Scientist: The target is an ester cyclase from Actinomycetota: MADPQTEETRRIVKRFTLDCENDFPLTDPSDESWKDRLWELFEELVHPDIVLHGIPGLTRGYRPWYERFVSVGQNFPDGLTTIDVLTAEGDKATMVWTWEGTHIREVMGAPPTGKRVRVQAVMVQRVEKGKIVEHWVGFDSMRWLEQLGLVGDDLSAIGTGHAVSPPSR

The starting nanobody, numbered sequentially along its chain, is: EVQLVESGGGLVQAGGSLGLSCSASGLTFSLAIMGWYRQAPGKQREFVARIYKSGSTLYADTVKGRFTISRDNAKNTVYLQMNSLKPEDTAVYYCSSVTEDRPLYWGQGTLVTVSS

Here is the predicted structure of the unmutated complex.
């Protein structure tokens, strides 16, 4: 028997993941209509004061989170998210997803490598009154940075402009 | 289960054209994101083109203006029309699909060889 709250939570989280991650192609660099469609989805599915966990430099608010999605879409126009696992109970859903794209632009100071980047993450989202109000993500940051060429065998990051863990000396 | 079967590959001279097709089964085609990737010998598989369930399309910069992706939902088929072919387009071309509940699937590929 399906619990109505659980099914609503599942529906919202799935729709956010698939529609906000996958349904806005960049066929023309001057065409910004995809940003408007993405914003409409954020306004529909995300609470303005959403609490965010596990995203470096970002802890609250749907506008800065939306801007992160825009940045990813601009830098990885062939990006694609697939759902590996989705479970839901009550007001929470848990998802394992895989994202991949081609590294064709400078990202976080890393010059483009032309290589496929593939990363997996686990996330939990909490839904209230039809909107996502809280988001947790465990993202494989080391694999991400390694594929961008930002992390080698030495994890002691030095200097400024950190896109990685704080440096150690 | 999900099956993607490519056809239309072959040998073609530079400047020529070739049409690929991919028949899909075991999925709800009208809800799938369909695409084409290619892999040249010794290289990583690279994105070529994608067509979303809405009909919107996306192309790699290297093929934009020369290749056209299309879909026929009634026939569960996605197509790739390749014009103005170059030797660097030589590769095995793979059909791909993504649906809501399934991971990314690949066909077995069809070889396209472009001779100078």
């Amino acid at each position: 028997m399906a619990d109505p709250q659980t099914e609503e939570t599942r529906r919202i989280v799935k729709r956010f993941t698939l529609d906000c991650e996958n349904d806005f192609p960049l066929t023309d660099p001057s065409d910004e209509s995809w940003k408007d469609r993405l914003w409409e989805l954020f306004e529909e599915l995300v609470h303005p004061d959403i609490v965010l966990h596990g995203i470096p430099g970002l802890t609250r608010g749907y506008r800065p989170w939306y801007e992160r999605f825009v940045s990813v879409g601009q830098n990885f126009p062939d990006g694609l998210t697939t759902i590996d696992v989705l479970t839901a109970e009550g007001d929470k859903a848990t998802m394992v997803w895989t994202w991949e794209g081609t590294h064709i632009r400078e990202v976080m100071g890393a010059p483009p490598t032309g290589k496929r980047v593939r990363v997996q993450a686990v996330m939990v989202q909490r839904v209230e009154k039809g909107k996502i109000v809280e988001h947790w993500v465990g993202f494989d940051s080391m694999r991400w940075l390694e594929q961008l060429g930002l992390v080698g065998d030495d994890l002691s990051a030095i200097g400024t402009g950190h896109a990685v863990s704080p440096p150690s000396r | 289960e999900v099956q993607l079967v490519e056809s239309g590959g072959g040998l073609v001279q530079a400047g020529g054209s070739l049409g690929l097709s991919c028949s899909a089964s075991g999925l709800t085609f009208s809800l799938a994101i369909m695409g084409w990737y290619r892999q040249a010998p010794g290289k990583q598989r690279e994105f070529v083109a994608r067509i979303y369930k809405s009909g919107s399309t996306l192309y790699a910069d290297t093929v934009k203006g020369r290749f056209t992706i299309s879909r026929d939902n009634a026939k569960n088929t996605v197509y790739l029309q390749m014009n103005s072919l170059k030797p660097e387009d030589t590769a095995v071309y793979y059909c791909s699909s993504v649906t809501e509940d399934r991971p990314l699937y690949w066909g077995q590929g069809t070889l396209v060889t472009v001779s100078s």

Colleague: All structures and binding effects here are computed predictions, not measurements.

Scientist: The first trial swaps D to E at position 101, R to G at 102 and L to Q at 104, all in CDR3. D101 forms a salt bridge with target K14, R102 has no steady contact, and L104 grazes target L80, T82 and E100. Is binding unaffected?

Colleague: No, predicted binding rises sharply, and this becomes the parent. E101 keeps the bridge, Q104 rests on target T82, and G102 makes a backbone-to-backbone hydrogen bond with target I83, though binder E100 loses target L18. Glycine's flexibility may let the loop reach that strand, but this trial cannot separate the swaps.

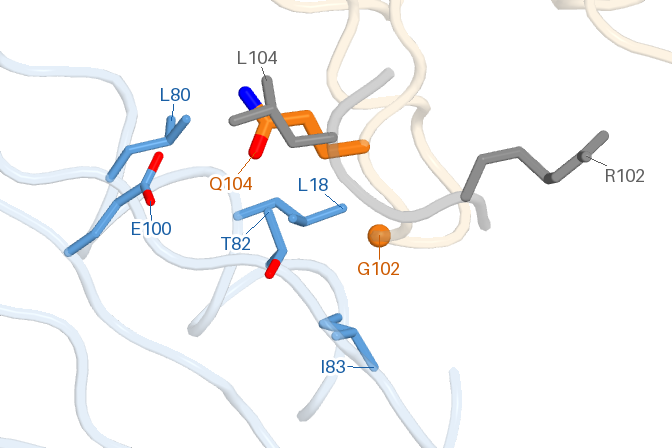
Positions 102 (R to G) and 104 (L to Q) near target T82 and I83, with old side chains gray, new ones orange and target residues blue. Here and below, any dashes link polar atoms that lie close in one sampled model; the description keeps to bonds found in a majority of the models.

Scientist: In CDR2, Y52 touches target N22, D23 and P25, S56 touches P25, and L58 touches T27 and D78. What would you anticipate from Y to S at position 52, S to R at 56 and L to F at 58?

Colleague: A steep predicted decline, with no reliable binding pose, so the parent stays. The bulkier residues may crowd the target's loops.

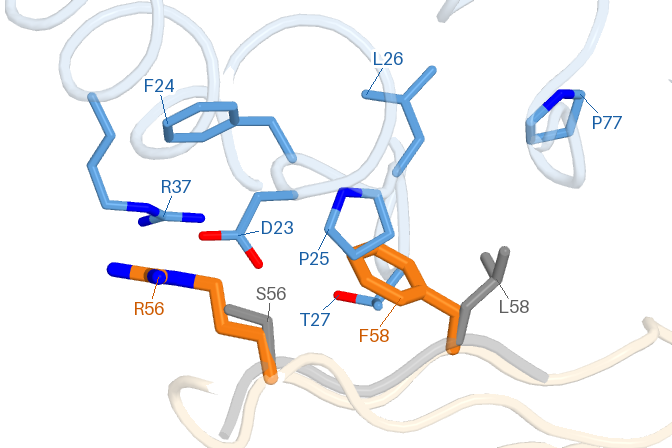
S to R at 56 and L to F at 58, overlaid on the parent's pose near target P25 and T27.

Scientist: How does binding shift with S to I at position 54, a CDR2 residue without steady contact?

Colleague: It is predicted to stay about level, and the swap is not kept. Isoleucine finds no lasting partner either.

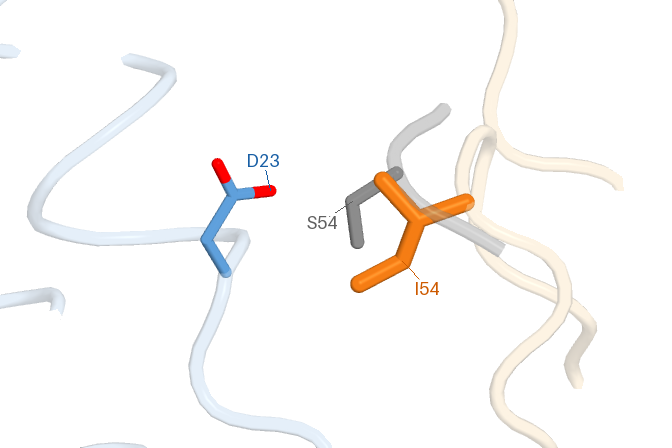
S to I at 54, near target D23.

Scientist: Q104 rests on target T82. Does Q to Y at position 104 make a weaker binder?

Colleague: Yes, much weaker in the prediction, with no dependable pose. The large ring may not fit against the target's strands. We keep Q104.

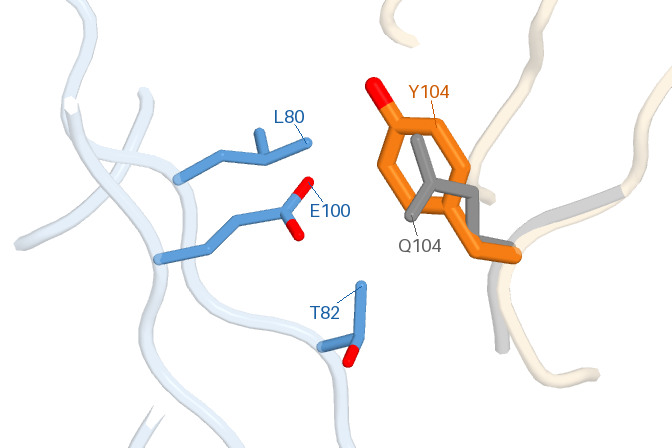
Q to Y at 104, overlaid on the parent's pose near target L80, T82 and E100.

Scientist: G102 bonds to target I83 through its backbone. Does G to Q at position 102 leave binding unchanged?

Colleague: No, predicted binding drops, so glycine stays. That bond disappears and Q104 leaves target T82, although binder E100 regains target L18. A side chain here probably hinders the loop shape needed for backbone pairing.

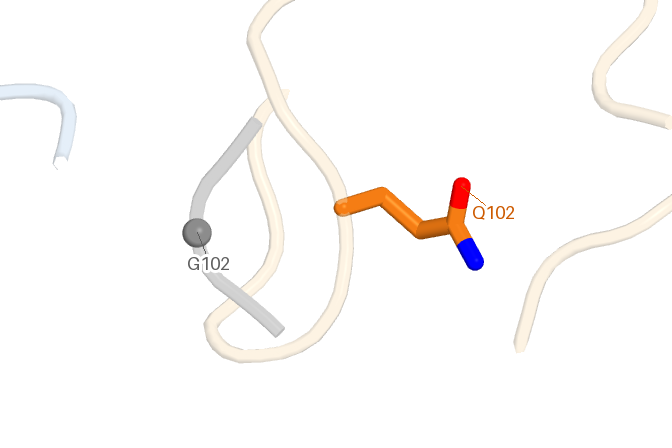
G to Q at 102, with the parent overlaid on the new pose and no target residue near enough to draw.

Scientist: In CDR2, R50 hydrogen-bonds to the backbone of target D78 and G79 and lies against L80. S56 touches target P25, and L58 touches T27 and D78. What do you expect from R to F at position 50, S to Y at 56 and L to I at 58?

Colleague: A large predicted loss and no trustworthy pose, so these are discarded. Phenylalanine cannot donate arginine's hydrogen bonds, though the other swaps may contribute.

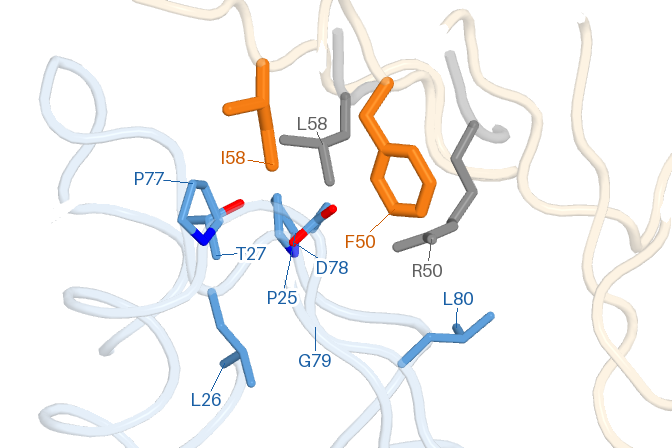
R to F at 50 and L to I at 58, near target P77, D78, G79 and L80.

Scientist: How does binding respond to Q to L at position 104, where glutamine contacts target T82?

Colleague: It is predicted to strengthen, giving a new parent. The restored leucine only brushes target L80, T82 and E100. However, binder E100 gains packing and a salt bridge with target K14, and framework Q44 meets target K115, so the benefit may be indirect. This suggests the first trial's gain came from positions 101 and 102.

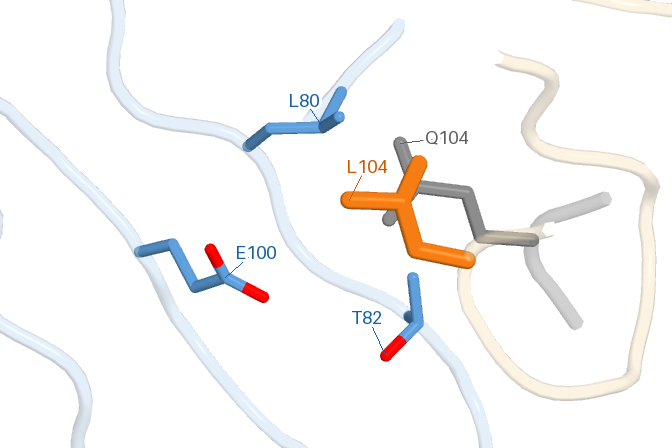
Q to L at 104, near target L80, T82 and E100.

Scientist: I33 in CDR1 touches target N22, and R50 holds the D78 and G79 backbone. E101 bridges to target R10 and lies against K14 and L86, while P103 skims T82 and D84. Is binding weaker with I to T at position 33, R to N at 50, E to W at 101 and P to S at 103?

Colleague: Yes, predicted binding is far weaker, with no convincing pose, and the parent stands. Losing both arginine's reach and glutamate's charge is a plausible cause.

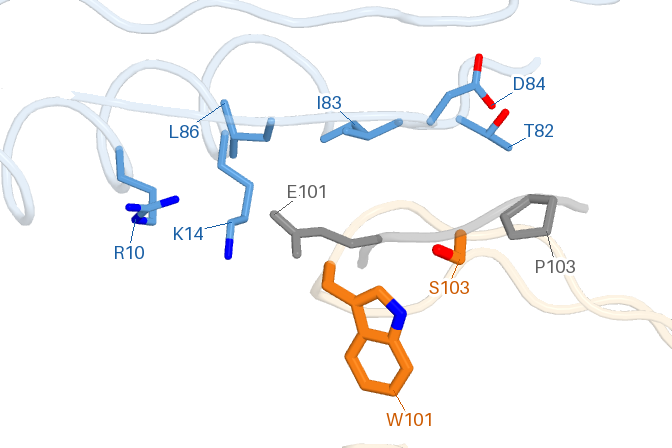
E to W at 101 and P to S at 103, near target R10, K14 and D84.

Scientist: R50 and E101 have those same partners, S56 touches target P25, and L58 touches L26 and D78. Is binding indifferent to R to L at position 50, S to N at 56, L to V at 58 and E to D at 101?

Colleague: No, it falls steeply in the prediction, and no pose is credible. Leucine cannot replace arginine's bonds, and aspartate shortens the acid's reach; either could matter. None is kept.

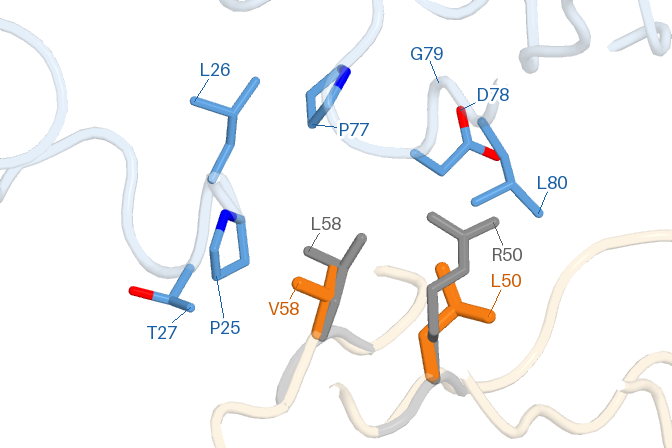
R to L at 50 and L to V at 58, overlaid on the parent's pose near target D78 and G79.

Scientist: I33 contacts target N22, R50 the D78 and G79 backbone, V98 in CDR3 L80 and T82, and G102 I83. What would follow from I to L at position 33, R to K at 50, V to A at 98 and G to F at 102?

Colleague: A large predicted decline without a reliable pose, so the parent remains. Alanine offers less packing, and replacing G102 has already hurt alone, but the blame cannot be divided.

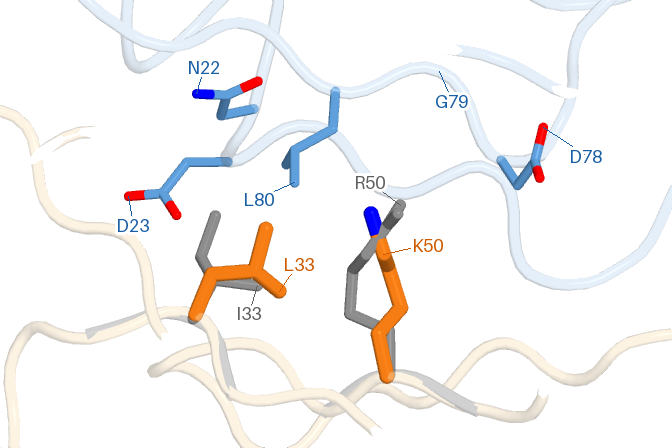
I to L at 33 and R to K at 50, overlaid on the parent's pose near target N22 and D78.

Scientist: E101 pairs with target R10, G102 bonds to I83, and P103 and L104 lightly touch the strand around T82. How does binding move with E to D at position 101, G to R at 102, P to R at 103 and L to E at 104?

Colleague: It is predicted to weaken greatly, leaving no dependable pose, and the parent holds. Losing glycine and proline together may reshape the loop.

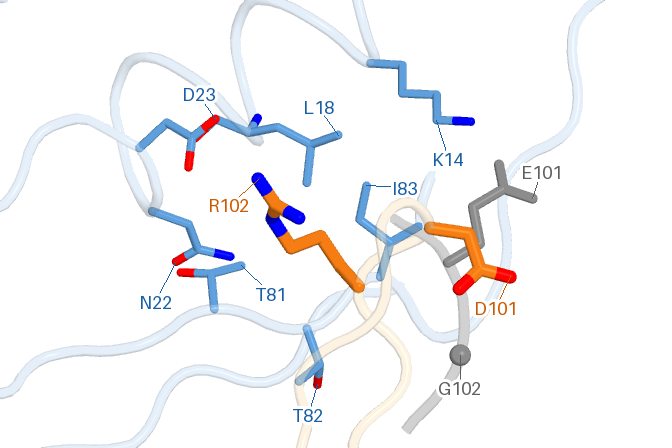
E to D at 101 and G to R at 102, overlaid on the parent's pose near target K14 and I83.

Scientist: I33 sits against target N22. Does I to Q at position 33 alone weaken binding?

Colleague: Yes, severely in the prediction, with no trustworthy pose, so isoleucine stays. That modest contact hardly explains it; perhaps a compact hydrophobic residue supports the neighboring binder loops.

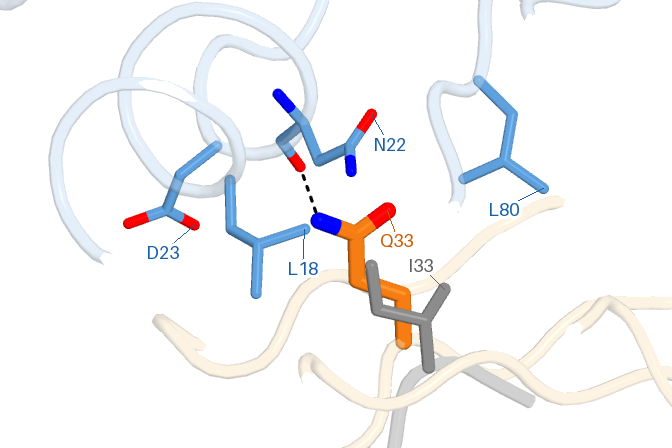
I to Q at 33, near target L18, N22 and L80.

Scientist: I33 touches target N22, L58 touches L26 and D78, and binder E100 bridges to target K14 and contacts L18. Is binding unchanged by I to L at position 33, L to K at 58 and E to L at 100?

Colleague: No, predicted binding drops sharply, no pose is convincing, and the swaps are dropped. Removing an acid beside target K14 is one possible cause.

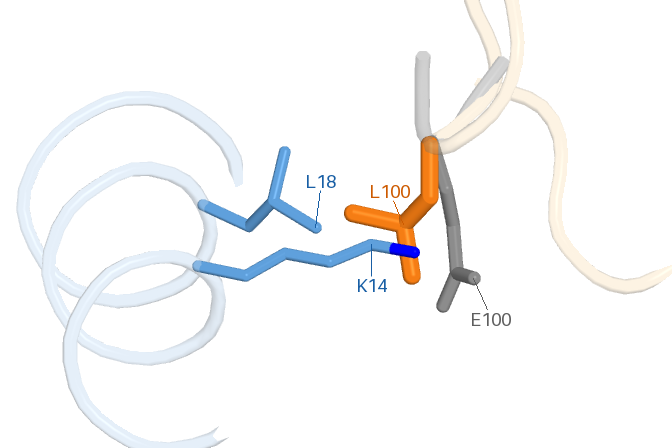
E to L at 100, overlaid on the parent's pose near target K14 and L18.

Scientist: I33 touches target N22, K53 in CDR2 has no steady partner, S56 touches P25, and L104 grazes L80, T82 and E100. What do you anticipate from I to V at position 33, K to R at 53, S to A at 56 and L to H at 104?

Colleague: A predicted improvement, making this the parent. R53 forms salt bridges with target D19 and D23, and H104 hydrogen-bonds to target E100. A56 still touches P25, while V33 only brushes N22 and L80. Arginine's broad charged tip plausibly suits the acidic patch, though no swap is isolated.

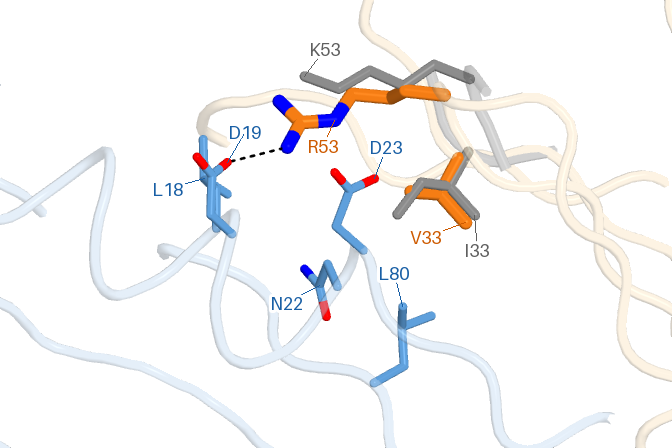
I to V at 33 and K to R at 53, near target D19, N22 and D23.

Scientist: Y52 lies against target N22 and P25. How does Y to V at position 52 shift binding?

Colleague: Hardly at all, by prediction, and the parent keeps tyrosine. Valine touches target D23 instead, so the ring appears dispensable.

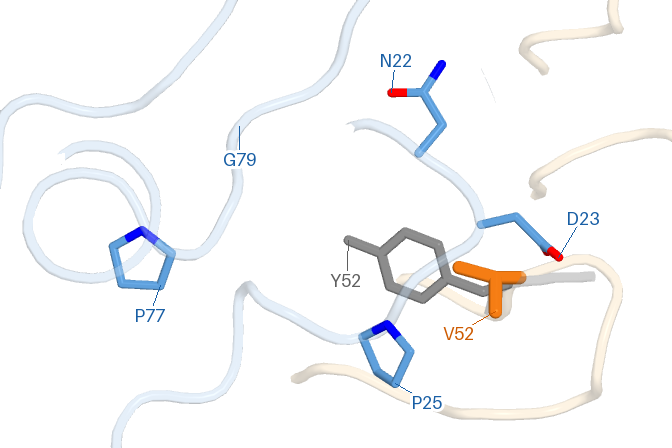
Y to V at 52, near target N22, D23 and P25.

Scientist: R50 holds the target's D78 and G79 backbone, S54 skims D23, and L58 touches D78. Is binding weaker with R to K at position 50, S to N at 54 and L to V at 58?

Colleague: Yes, far weaker as modelled, with no reliable pose, so none is kept. Lysine retains the charge but may not reproduce arginine's hydrogen bonds; valine may also fall short of target D78.

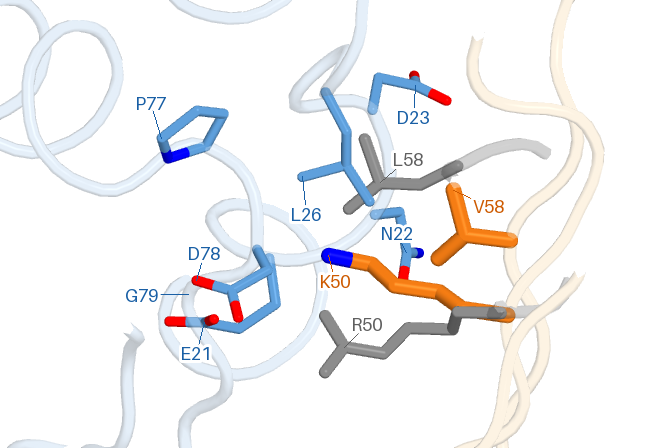
R to K at 50 and L to V at 58, near target D78 and G79.

Scientist: E101 bridges to target R10 and K14 and lies against I83 and L86. Does E to D at position 101 leave binding unaffected?

Colleague: No, predicted binding falls greatly, and glutamate stays. Aspartate keeps only the K14 bridge, and G102 loses its bond to target I83. Glutamate's extra carbon probably lets it reach R10 while seating the loop.

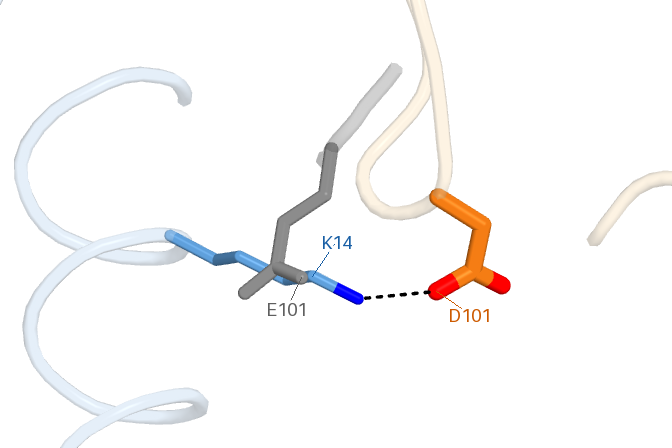
E to D at 101 near target K14, with the parent overlaid on the new pose.

Scientist: Which design is best overall?

Colleague: The parent carrying V33, R53, A56, E101, G102 and H104. It is predicted to bind far better than the start, with moderate confidence in its interface: EVQLVESGGGLVQAGGSLGLSCSASGLTFSLAVMGWYRQAPGKQREFVARIYRSGATLYADTVKGRFTISRDNAKNTVYLQMNSLKPEDTAVYYCSSVTEEGPHYWGQGTLVTVSS

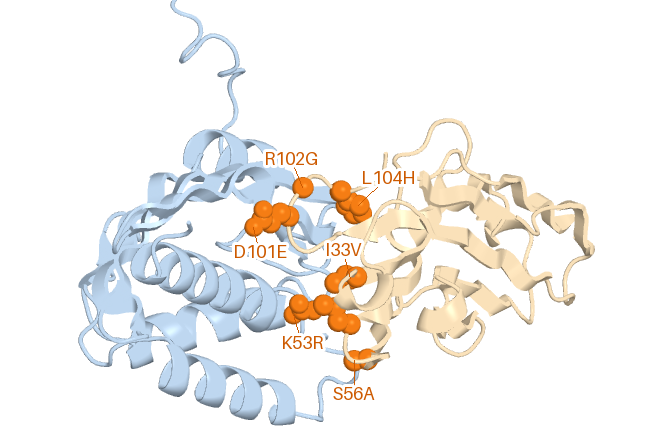
The final complex, with the target pale blue, the binder pale orange and side chains that differ from the start as orange spheres.

Scientist: What does this target want from a binder?

Colleague: The predictions most clearly favor glutamate at binder position 101, reaching target R10 and K14, and glycine at 102, pairing with the I83 backbone. They also favor a small branched hydrophobic residue at 33, and leucine or histidine at 104.

Less directly, they support binder R53 facing target D19 and D23, binder E100 facing K14, and V98 on L80 and T82. R50 and L58 hold the target loop around D78; every variant replacing either fares badly, though always alongside other swaps. Positions 52 and 54 show some tolerance.

The predictions argue against shortening E101, adding a side chain at 102, or placing glutamine at 33 or tyrosine at 104.